The target is a bacterial protein containing a CHC2-type zinc finger domain, and the sequence used here may be just one domain of it. The site combines the N-terminal segment and the start of the first helix with a later helix and nearby loops.

Target: MSLPIERVKDQLDIVSYIQTYVPSLKKAGRTYKACCPFHNEKTPSFVVNPETQQWRCYGSCATGGDIFSFAMKYHNWTFAEALTELAKHANVELKPQNAAAKAAARG

Starting nanobody (VHH): QLQLVESGGGLVQAGGSMRLSCAASGSGSAIQDGWHRQAPGKQRELVAAIVAGYIYDDDSVKGRFTISRDNTKNTVYLQMNSLKVEDTAVYYCARTLSENPSLGYWGQGTQVTVSS

The predicted pose of the binder on its target:
Amino acid sequence: MSLPIERVKDQLDIVSYIQTYVPSLKKAGRTYKACCPFHNEKTPSFVVNPETQQWRCYGSCATGGDIFSFAMKYHNWTFAEALTELAKHANVELKPQNAAAKAAARG
Amino acid sequence: QLQLVESGGGLVQAGGSMRLSCAASGSGSAIQDGWHRQAPGKQRELVAAIVAGYIYDDDSVKGRFTISRDNTKNTVYLQMNSLKVEDTAVYYCARTLSENPSLGYWGQGTQVTVSS
């Protein structure tokens, strides 16, 4: 019924995840703000919205996304690597439909 | 703008085979491709998907249906073998892009009718 992307997003909170890597992330009204981890700046432009479960940089990066895009950009991961690591973090088992999935499960 | 167009549906006898194609036109980095179906009076259900190299298929089609992708043609296939009357449905392809993983793009659907 549901695929692993949706299951990982259902199990993880983007604010809690990002705070692990951006400990300066603080609540500011209905959102959370910090200086962006992806470029240098003095004024906080990095915003995380707990209702939409999305982040965005309003500064020079001018980019955003969900927890997968944050993890990919922050760790320099491919999507496949992000899926593997976030699934571990979320306790979501990736279905063992091929050798790659079974090998990852054993490692 | 990404567009998905299904083809290959039609009428087939039970026990027969059919291959559906989903041609994608437009740009974007696909992270998830899938086939869904909706039978009359039922909810749309996932049939098979490719997610980052992992293949998922519903138990009702396991061993009979195979999803695959041809990146040079930007086309996703569903090979359907040993078809049953219960496989009668409108089949939809769907794609999720890395640029916005929260949104799915859907085709218009192709009818598959399996006669006894």
């Amino acid at each position: 019924m549901s695929l692993p992307i949706e299951r990982v997003k259902d199990q993880l909170d983007i604010v809690s995840y990002i705070q692990t890597y951006v400990p300066s992330l603080k609540k500011a009204g209905r959102t959370y703000k910090a200086c962006c981890p992806f470029h240098n700046e003095k004024t906080p432009s990095f915003v995380v919205n707990p209702e939409t479960q999305q982040w965005r940089c309003y500064g020079s990066c001018a980019t955003g996304g969900d927890i997968f895009s944050f993890a990919m950009k922050y760790h320099n991961w491919t999507f496949a690597e992000a899926l593997t690591e976030l699934a571990k973090h979320a306790n979501v088992e990736l279905k063992p439909q091929n050798a790659a999935a079974k090998a990852a499960a054993r490692g | 703008q990404l567009q998905l167009v299904e083809s290959g549906g039609g009428l087939v006898q039970a026990g027969g085979s059919m291959r559906l194609s989903c041609a994608a036109s437009g740009s974007g980095s696909a992270i998830q491709d899938g086939w869904h179906r909706q039978a009359p009076g039922k909810q749309r259900e996932l049939v098979a998907a490719i997610v980052a190299g992992y293949i998922y298929d519903d138990d009702s089609v396991k061993g009979r249906f195979t999803i695959s992708r041809d990146n040079t043609k930007n086309t996703v296939y569903l090979q359907m073998n040993s078809l049953k009357v219960e496989d009668t449905a409108v089949y939809y392809c769907a794609r999720t892009l890395s640029e916005n993983p929260s949104l799915g793009y859907w085709g218009q659907g192709t009818q598959v009718t399996v006669s006894s």

Numbering runs sequentially along each chain, with no antibody scheme. The structures and binding effects described here may be plausible, but all are computed rather than measured. Each candidate is made from the current lead, initially the starting nanobody, and compared with it.

The first candidate carries D57N in CDR2, where Asp57 only grazes target Lys95. It is predicted to bind more weakly. No reliable pose emerges, but losing a negative charge near that lysine may be the cost.

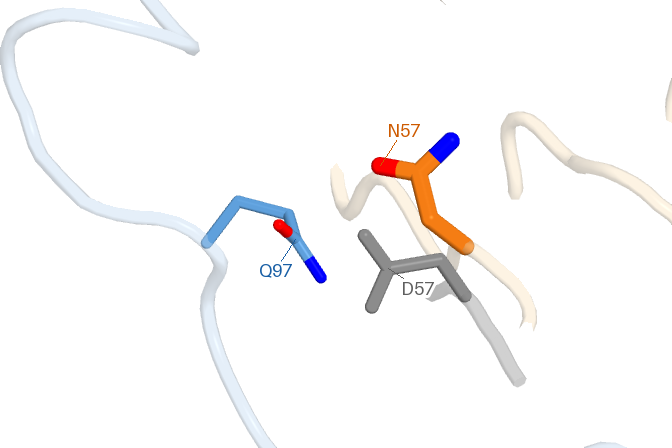
D57N near target Gln97, with the old side chain gray, the new one orange and target residues blue. Each close-up shows one of several predicted models, with close polar atoms joined by dashes; the text goes by what most predictions agree on, which may be fewer bonds.

Y56A removes a CDR2 ring that rests against target Leu3, Pro4 and Lys95. Weaker binding is predicted. The model cannot place this candidate with confidence, though alanine is probably too short to reach those partners.

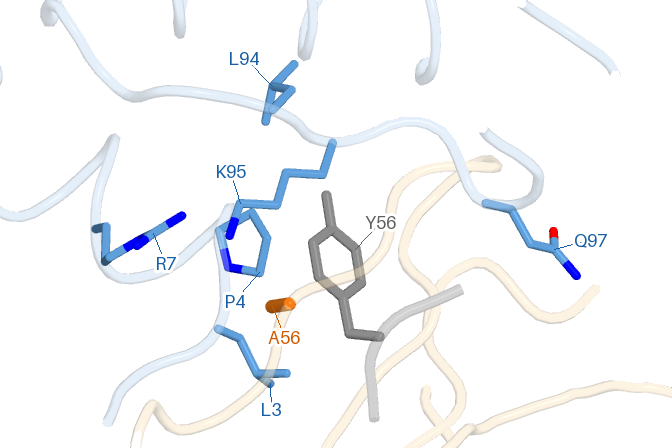
Y56A with target Leu3, Pro4, Arg7 and Lys95.

Q32L, V51M and Y54W come together. In CDR1, Gln32 touches target Leu3 and Ile5; in CDR2, Val51 meets target Pro4 and Ile5, and Tyr54 meets Leu83 and Leu94. The candidate is predicted to bind far more weakly. Its pose is uncertain, and either crowding or the lost glutamine amide could be responsible.

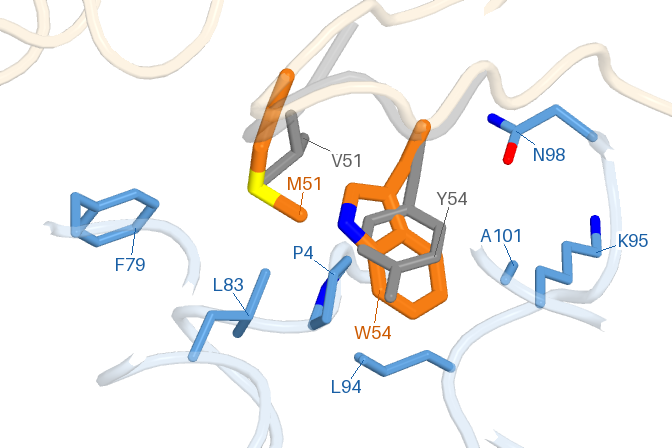
Y54W and V51M laid onto the lead's pose, near target Pro4, Phe79, Leu83 and Leu94.

Y54D, Y56R and D57G replace both tyrosines, which together cover target Leu3, Pro4, Leu83, Leu94 and Lys95, and the aspartate beside Lys95. Predicted binding is much weaker, with no dependable pose. Trading two rings for charges on a largely nonpolar surface may contribute, but no single mutation can be blamed.

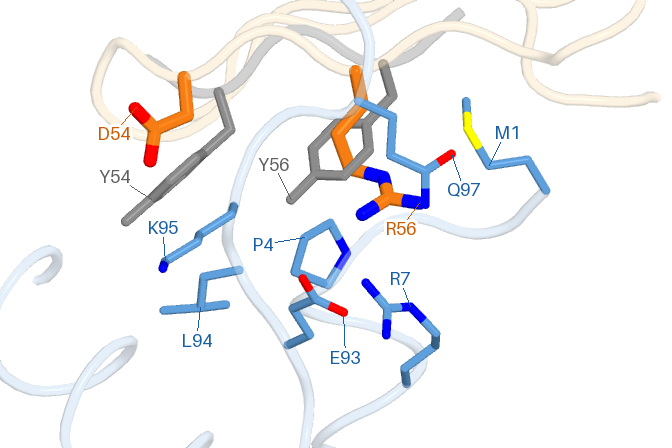
Y56R and Y54D with target Pro4, Arg7, Leu94 and Lys95.

Q32H alone puts a ring where the binder's glutamine lies against target Leu3 and Ile5. This candidate is predicted to bind far more weakly. Its contacts are unresolved; histidine may be too broad and rigid for a space that suits a slender amide.

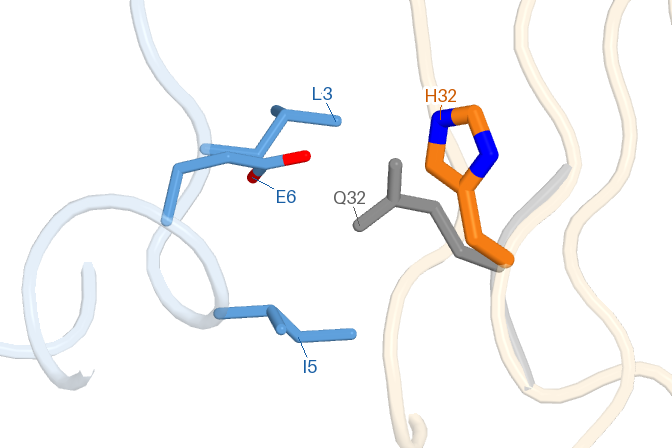
Q32H laid onto the lead's pose, beside target Leu3, Ile5 and Glu6.

V51F enlarges the CDR2 residue sitting on target Pro4 and Ile5. The prediction is for much weaker binding. No trustworthy pose results, but since both side chains are hydrophobic, size or shape is the likely problem.

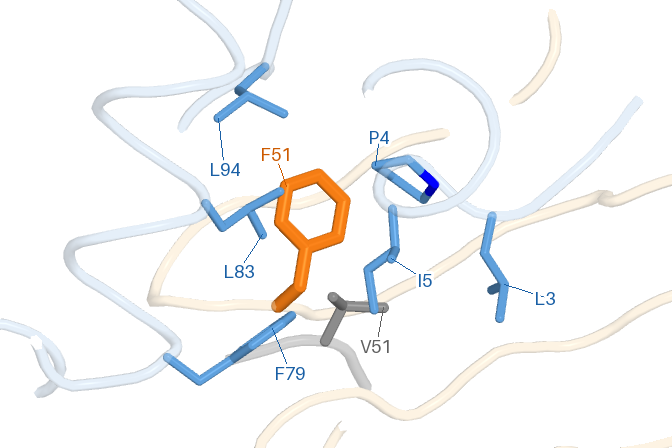
V51F among target Pro4, Ile5, Phe79 and Leu83.

A49S adds a hydroxyl to the CDR2 alanine touching target Leu3. The nanobody is predicted to bind more weakly. Its placement is unclear, although a hydroxyl pressed against leucine might shed water without gaining a hydrogen bond.

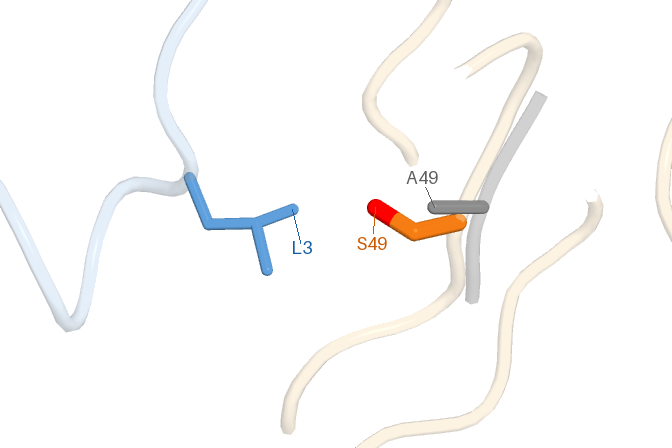
A49S beside target Leu3.

G104I gives a side chain to a CDR3 position with no consistent target contact. This candidate is predicted to bind more tightly and becomes the current lead. Ile104 lies against target Leu3 and Glu6, and the pose shifts. Binder Gln32 now touches target Pro4 and hydrogen-bonds to Glu6 and the Ile5 backbone, while binder Ile31, Ala49 and Tyr54 leave target Phe79, Leu3 and Leu83, respectively. The added packing and hydrogen bonds probably outweigh those losses.

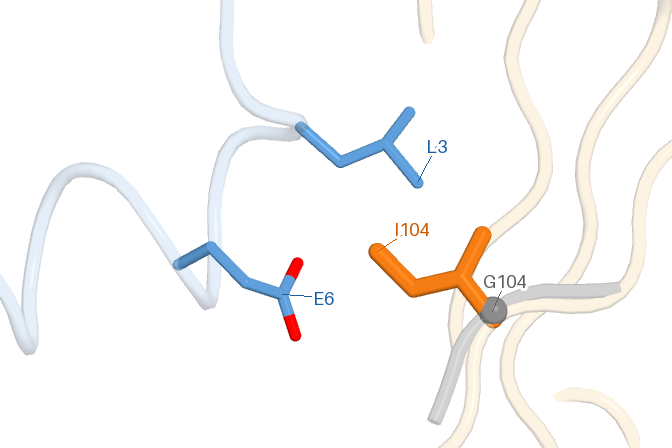
G104I with target Leu3 and Glu6, the previous binder laid onto the new pose.

V51W, Y54E and I104L are combined next. In the current lead, Val51 contacts target Pro4, Ile5, Leu83 and Leu94; Tyr54 hydrogen-bonds to target Thr84 and lies along Leu94, Lys95 and Pro96; and Ile104 meets target Leu3 and Glu6. Binding is predicted to be far weaker, and the pose is unresolved. Tryptophan may overfill the valine's space, as phenylalanine seemed to, though the other mutations could also matter.

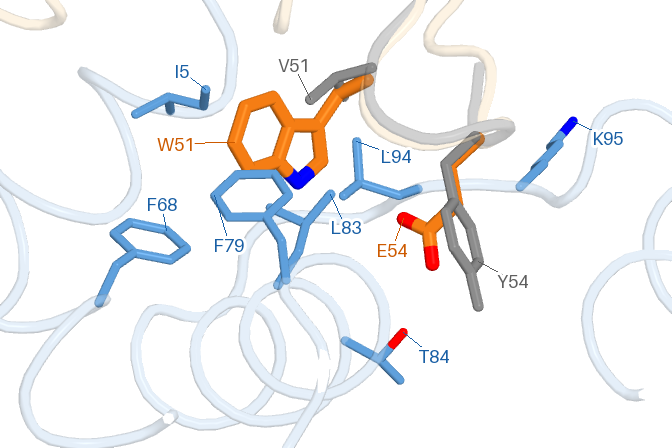
V51W and Y54E laid onto the lead's pose, near target Ile5, Leu83, Thr84 and Leu94.

I31L, A52S and P101Y alter one residue in each CDR. Ile31 touches target Ile5, Ala52 rests on target Phe79 and Ala80, and Pro101 just brushes target Glu6. The combination is predicted to bind more tightly, so all three are carried forward. Leu31 reaches both Ile5 and Phe79, Ser52 keeps Phe79, and Tyr101 covers target Ile5, Asp66 and Phe79, with a hydrogen bond to Asp66. Fuller coverage around Phe79 may explain the gain, but no mutation is tested separately.

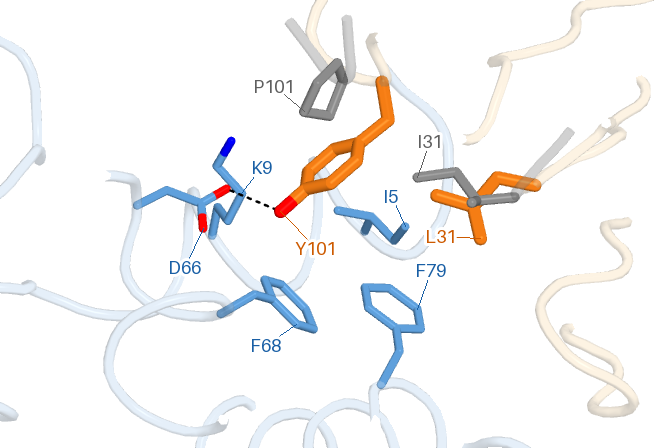
P101Y and I31L with target Ile5, Asp66 and Phe79.

L31M, Q32W and I104R change the leucine on target Ile5 and Phe79, the glutamine hydrogen-bonded to target Ile5 and Glu6, and the isoleucine against Glu6. The result is predicted to bind much more weakly. Without a reliable pose the cause stays open, though trouble with a ring at binder position 32 would agree with Q32H.

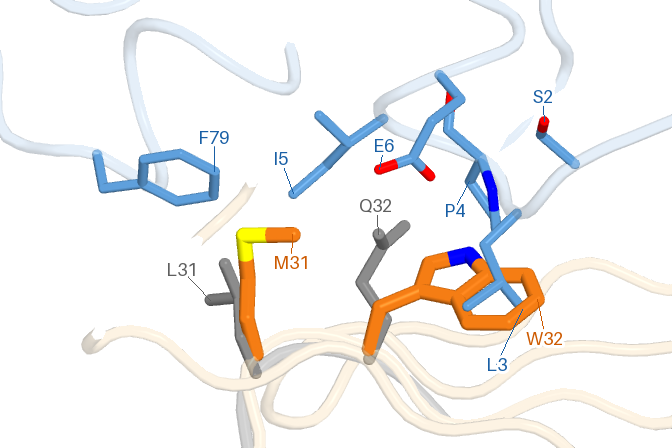
Q32W and L31M laid onto the lead's pose, near target Leu3, Ile5, Glu6 and Phe79.

Y54D, now by itself, replaces the ring lying along target Thr84, Leu94, Lys95 and Pro96. Predicted binding weakens. In a shifted pose, Asp54 keeps only Pro96 of those partners and forms a salt bridge with target Lys102. That pairing apparently does not make up for the lost packing and the rearrangement.

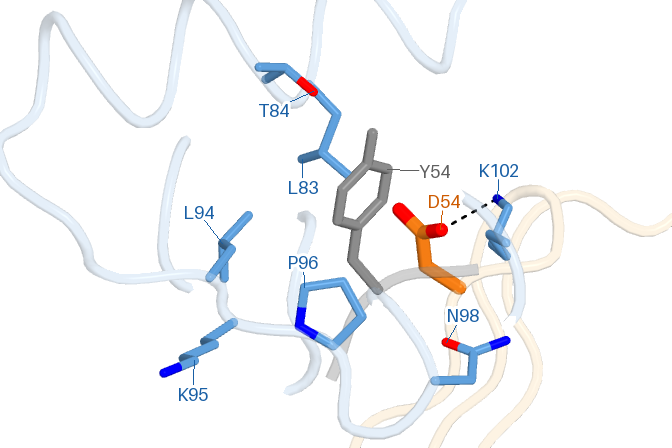
Y54D with target Thr84, Leu94, Pro96 and Lys102.

Y54H, I55L and R95F involve the same tyrosine, its neighbor and a CDR3 arginine that skims target Leu3. Binder Ile55 touches target Lys95 and Gln97 and shares a backbone hydrogen bond with Lys95. This candidate is predicted to bind far more weakly. Its contacts cannot be assigned, but disturbed pairing between CDR2 and the target loop is one possibility.

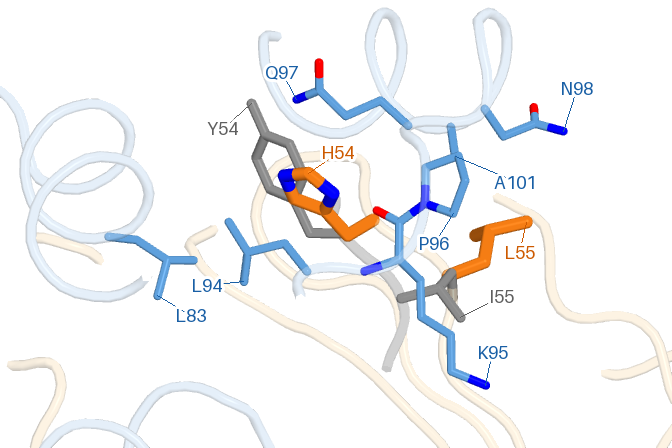
Y54H and I55L with target Leu94, Lys95, Pro96 and Gln97.

Y54Q substitutes a neutral amide for the ring on target Thr84 and Leu94 through Pro96. It is predicted to bind about as tightly, and the current lead keeps tyrosine. Gln54 hydrogen-bonds to Thr84 and still touches Leu94, suggesting that a ring is unnecessary if those partners stay engaged.

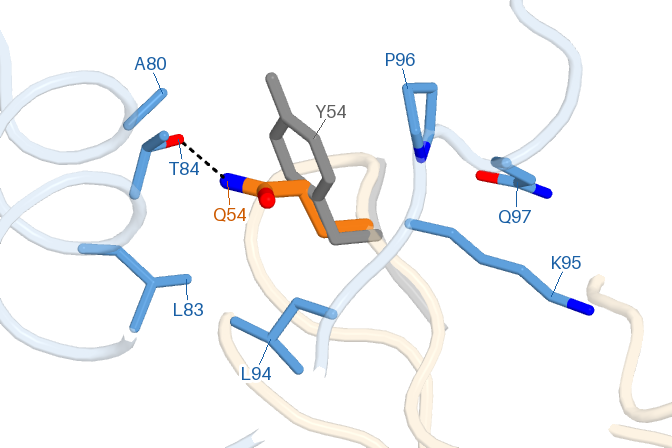
Y54Q with target Thr84, Leu94, Lys95 and Pro96.

Y101R exchanges the CDR3 tyrosine that contacts target Ile5 and Phe79 and hydrogen-bonds to Asp66. Tighter binding is predicted, making this the current lead. Arg101 forms a salt bridge with Asp66, hydrogen-bonds to target Ser69 and stays against Phe79. Arginine probably suits the spot because its tip complements the acid while its long chain preserves packing.

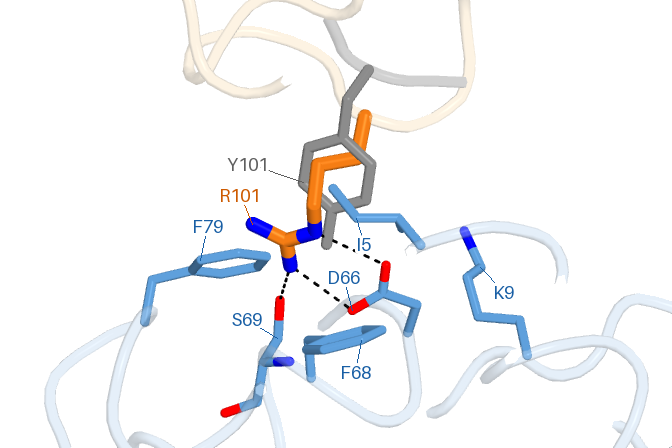
Y101R with target Asp66, Ser69 and Phe79.

G53I, I55T and Y56D all fall in CDR2. The backbones of Gly53 and Ile55 pair with those of target Gln97 and Lys95, respectively, while Tyr56 now touches and hydrogen-bonds to target Arg7. Predicted binding is essentially unchanged, and the mutations are not kept. Both backbone bonds survive, Ile53 reaches target Ala101, and Asp56 forms a salt bridge with Arg7 and touches target Leu94. Losses elsewhere, including framework hydrogen bonds to target Met1, may offset these gains.

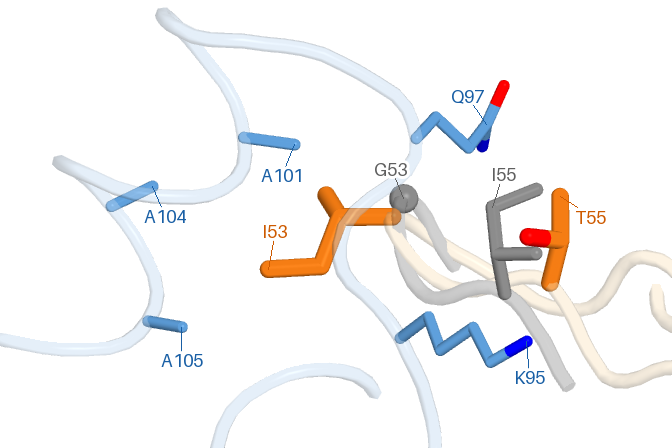
G53I and I55T with target Lys95, Gln97 and Ala101.

The best design of the series carries I31L, A52S, P101R and G104I. It has a confidently modelled interface and is predicted to bind far more tightly than the starting nanobody.

Final design: QLQLVESGGGLVQAGGSMRLSCAASGSGSALQDGWHRQAPGKQRELVAAIVSGYIYDDDSVKGRFTISRDNTKNTVYLQMNSLKVEDTAVYYCARTLSENRSLIYWGQGTQVTVSS

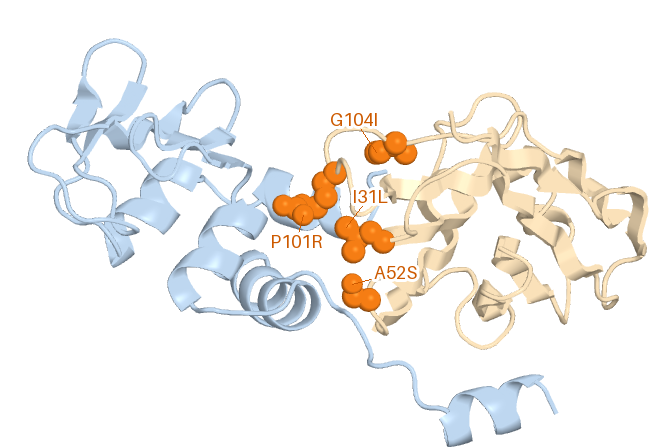
The final complex, with the target pale blue, the binder pale orange and side chains that differ from the start as orange spheres.

The predictions favor a binder that fits closely around target Leu3 through Glu6. On the nanobody, that means glutamine at 32 for hydrogen bonds to the start of the helix, small nonpolar residues at 49 and 51, and isoleucine at 104. Arginine is preferred at 101, facing target Asp66, Ser69 and Phe79. Binder Leu31 and Ser52 are compatible with this interface, though their separate value is unknown.

The favored CDR2 pairs its backbone with target Lys95 and Gln97, offers target Thr84 and Leu94 a tyrosine or glutamine at 54, and has a partner for target Arg7 at 56. The predictions argue against rings at binder positions 32 and 51, serine at 49, an acid at 54 and, at least in the starting pose, alanine at 56 or asparagine at 57.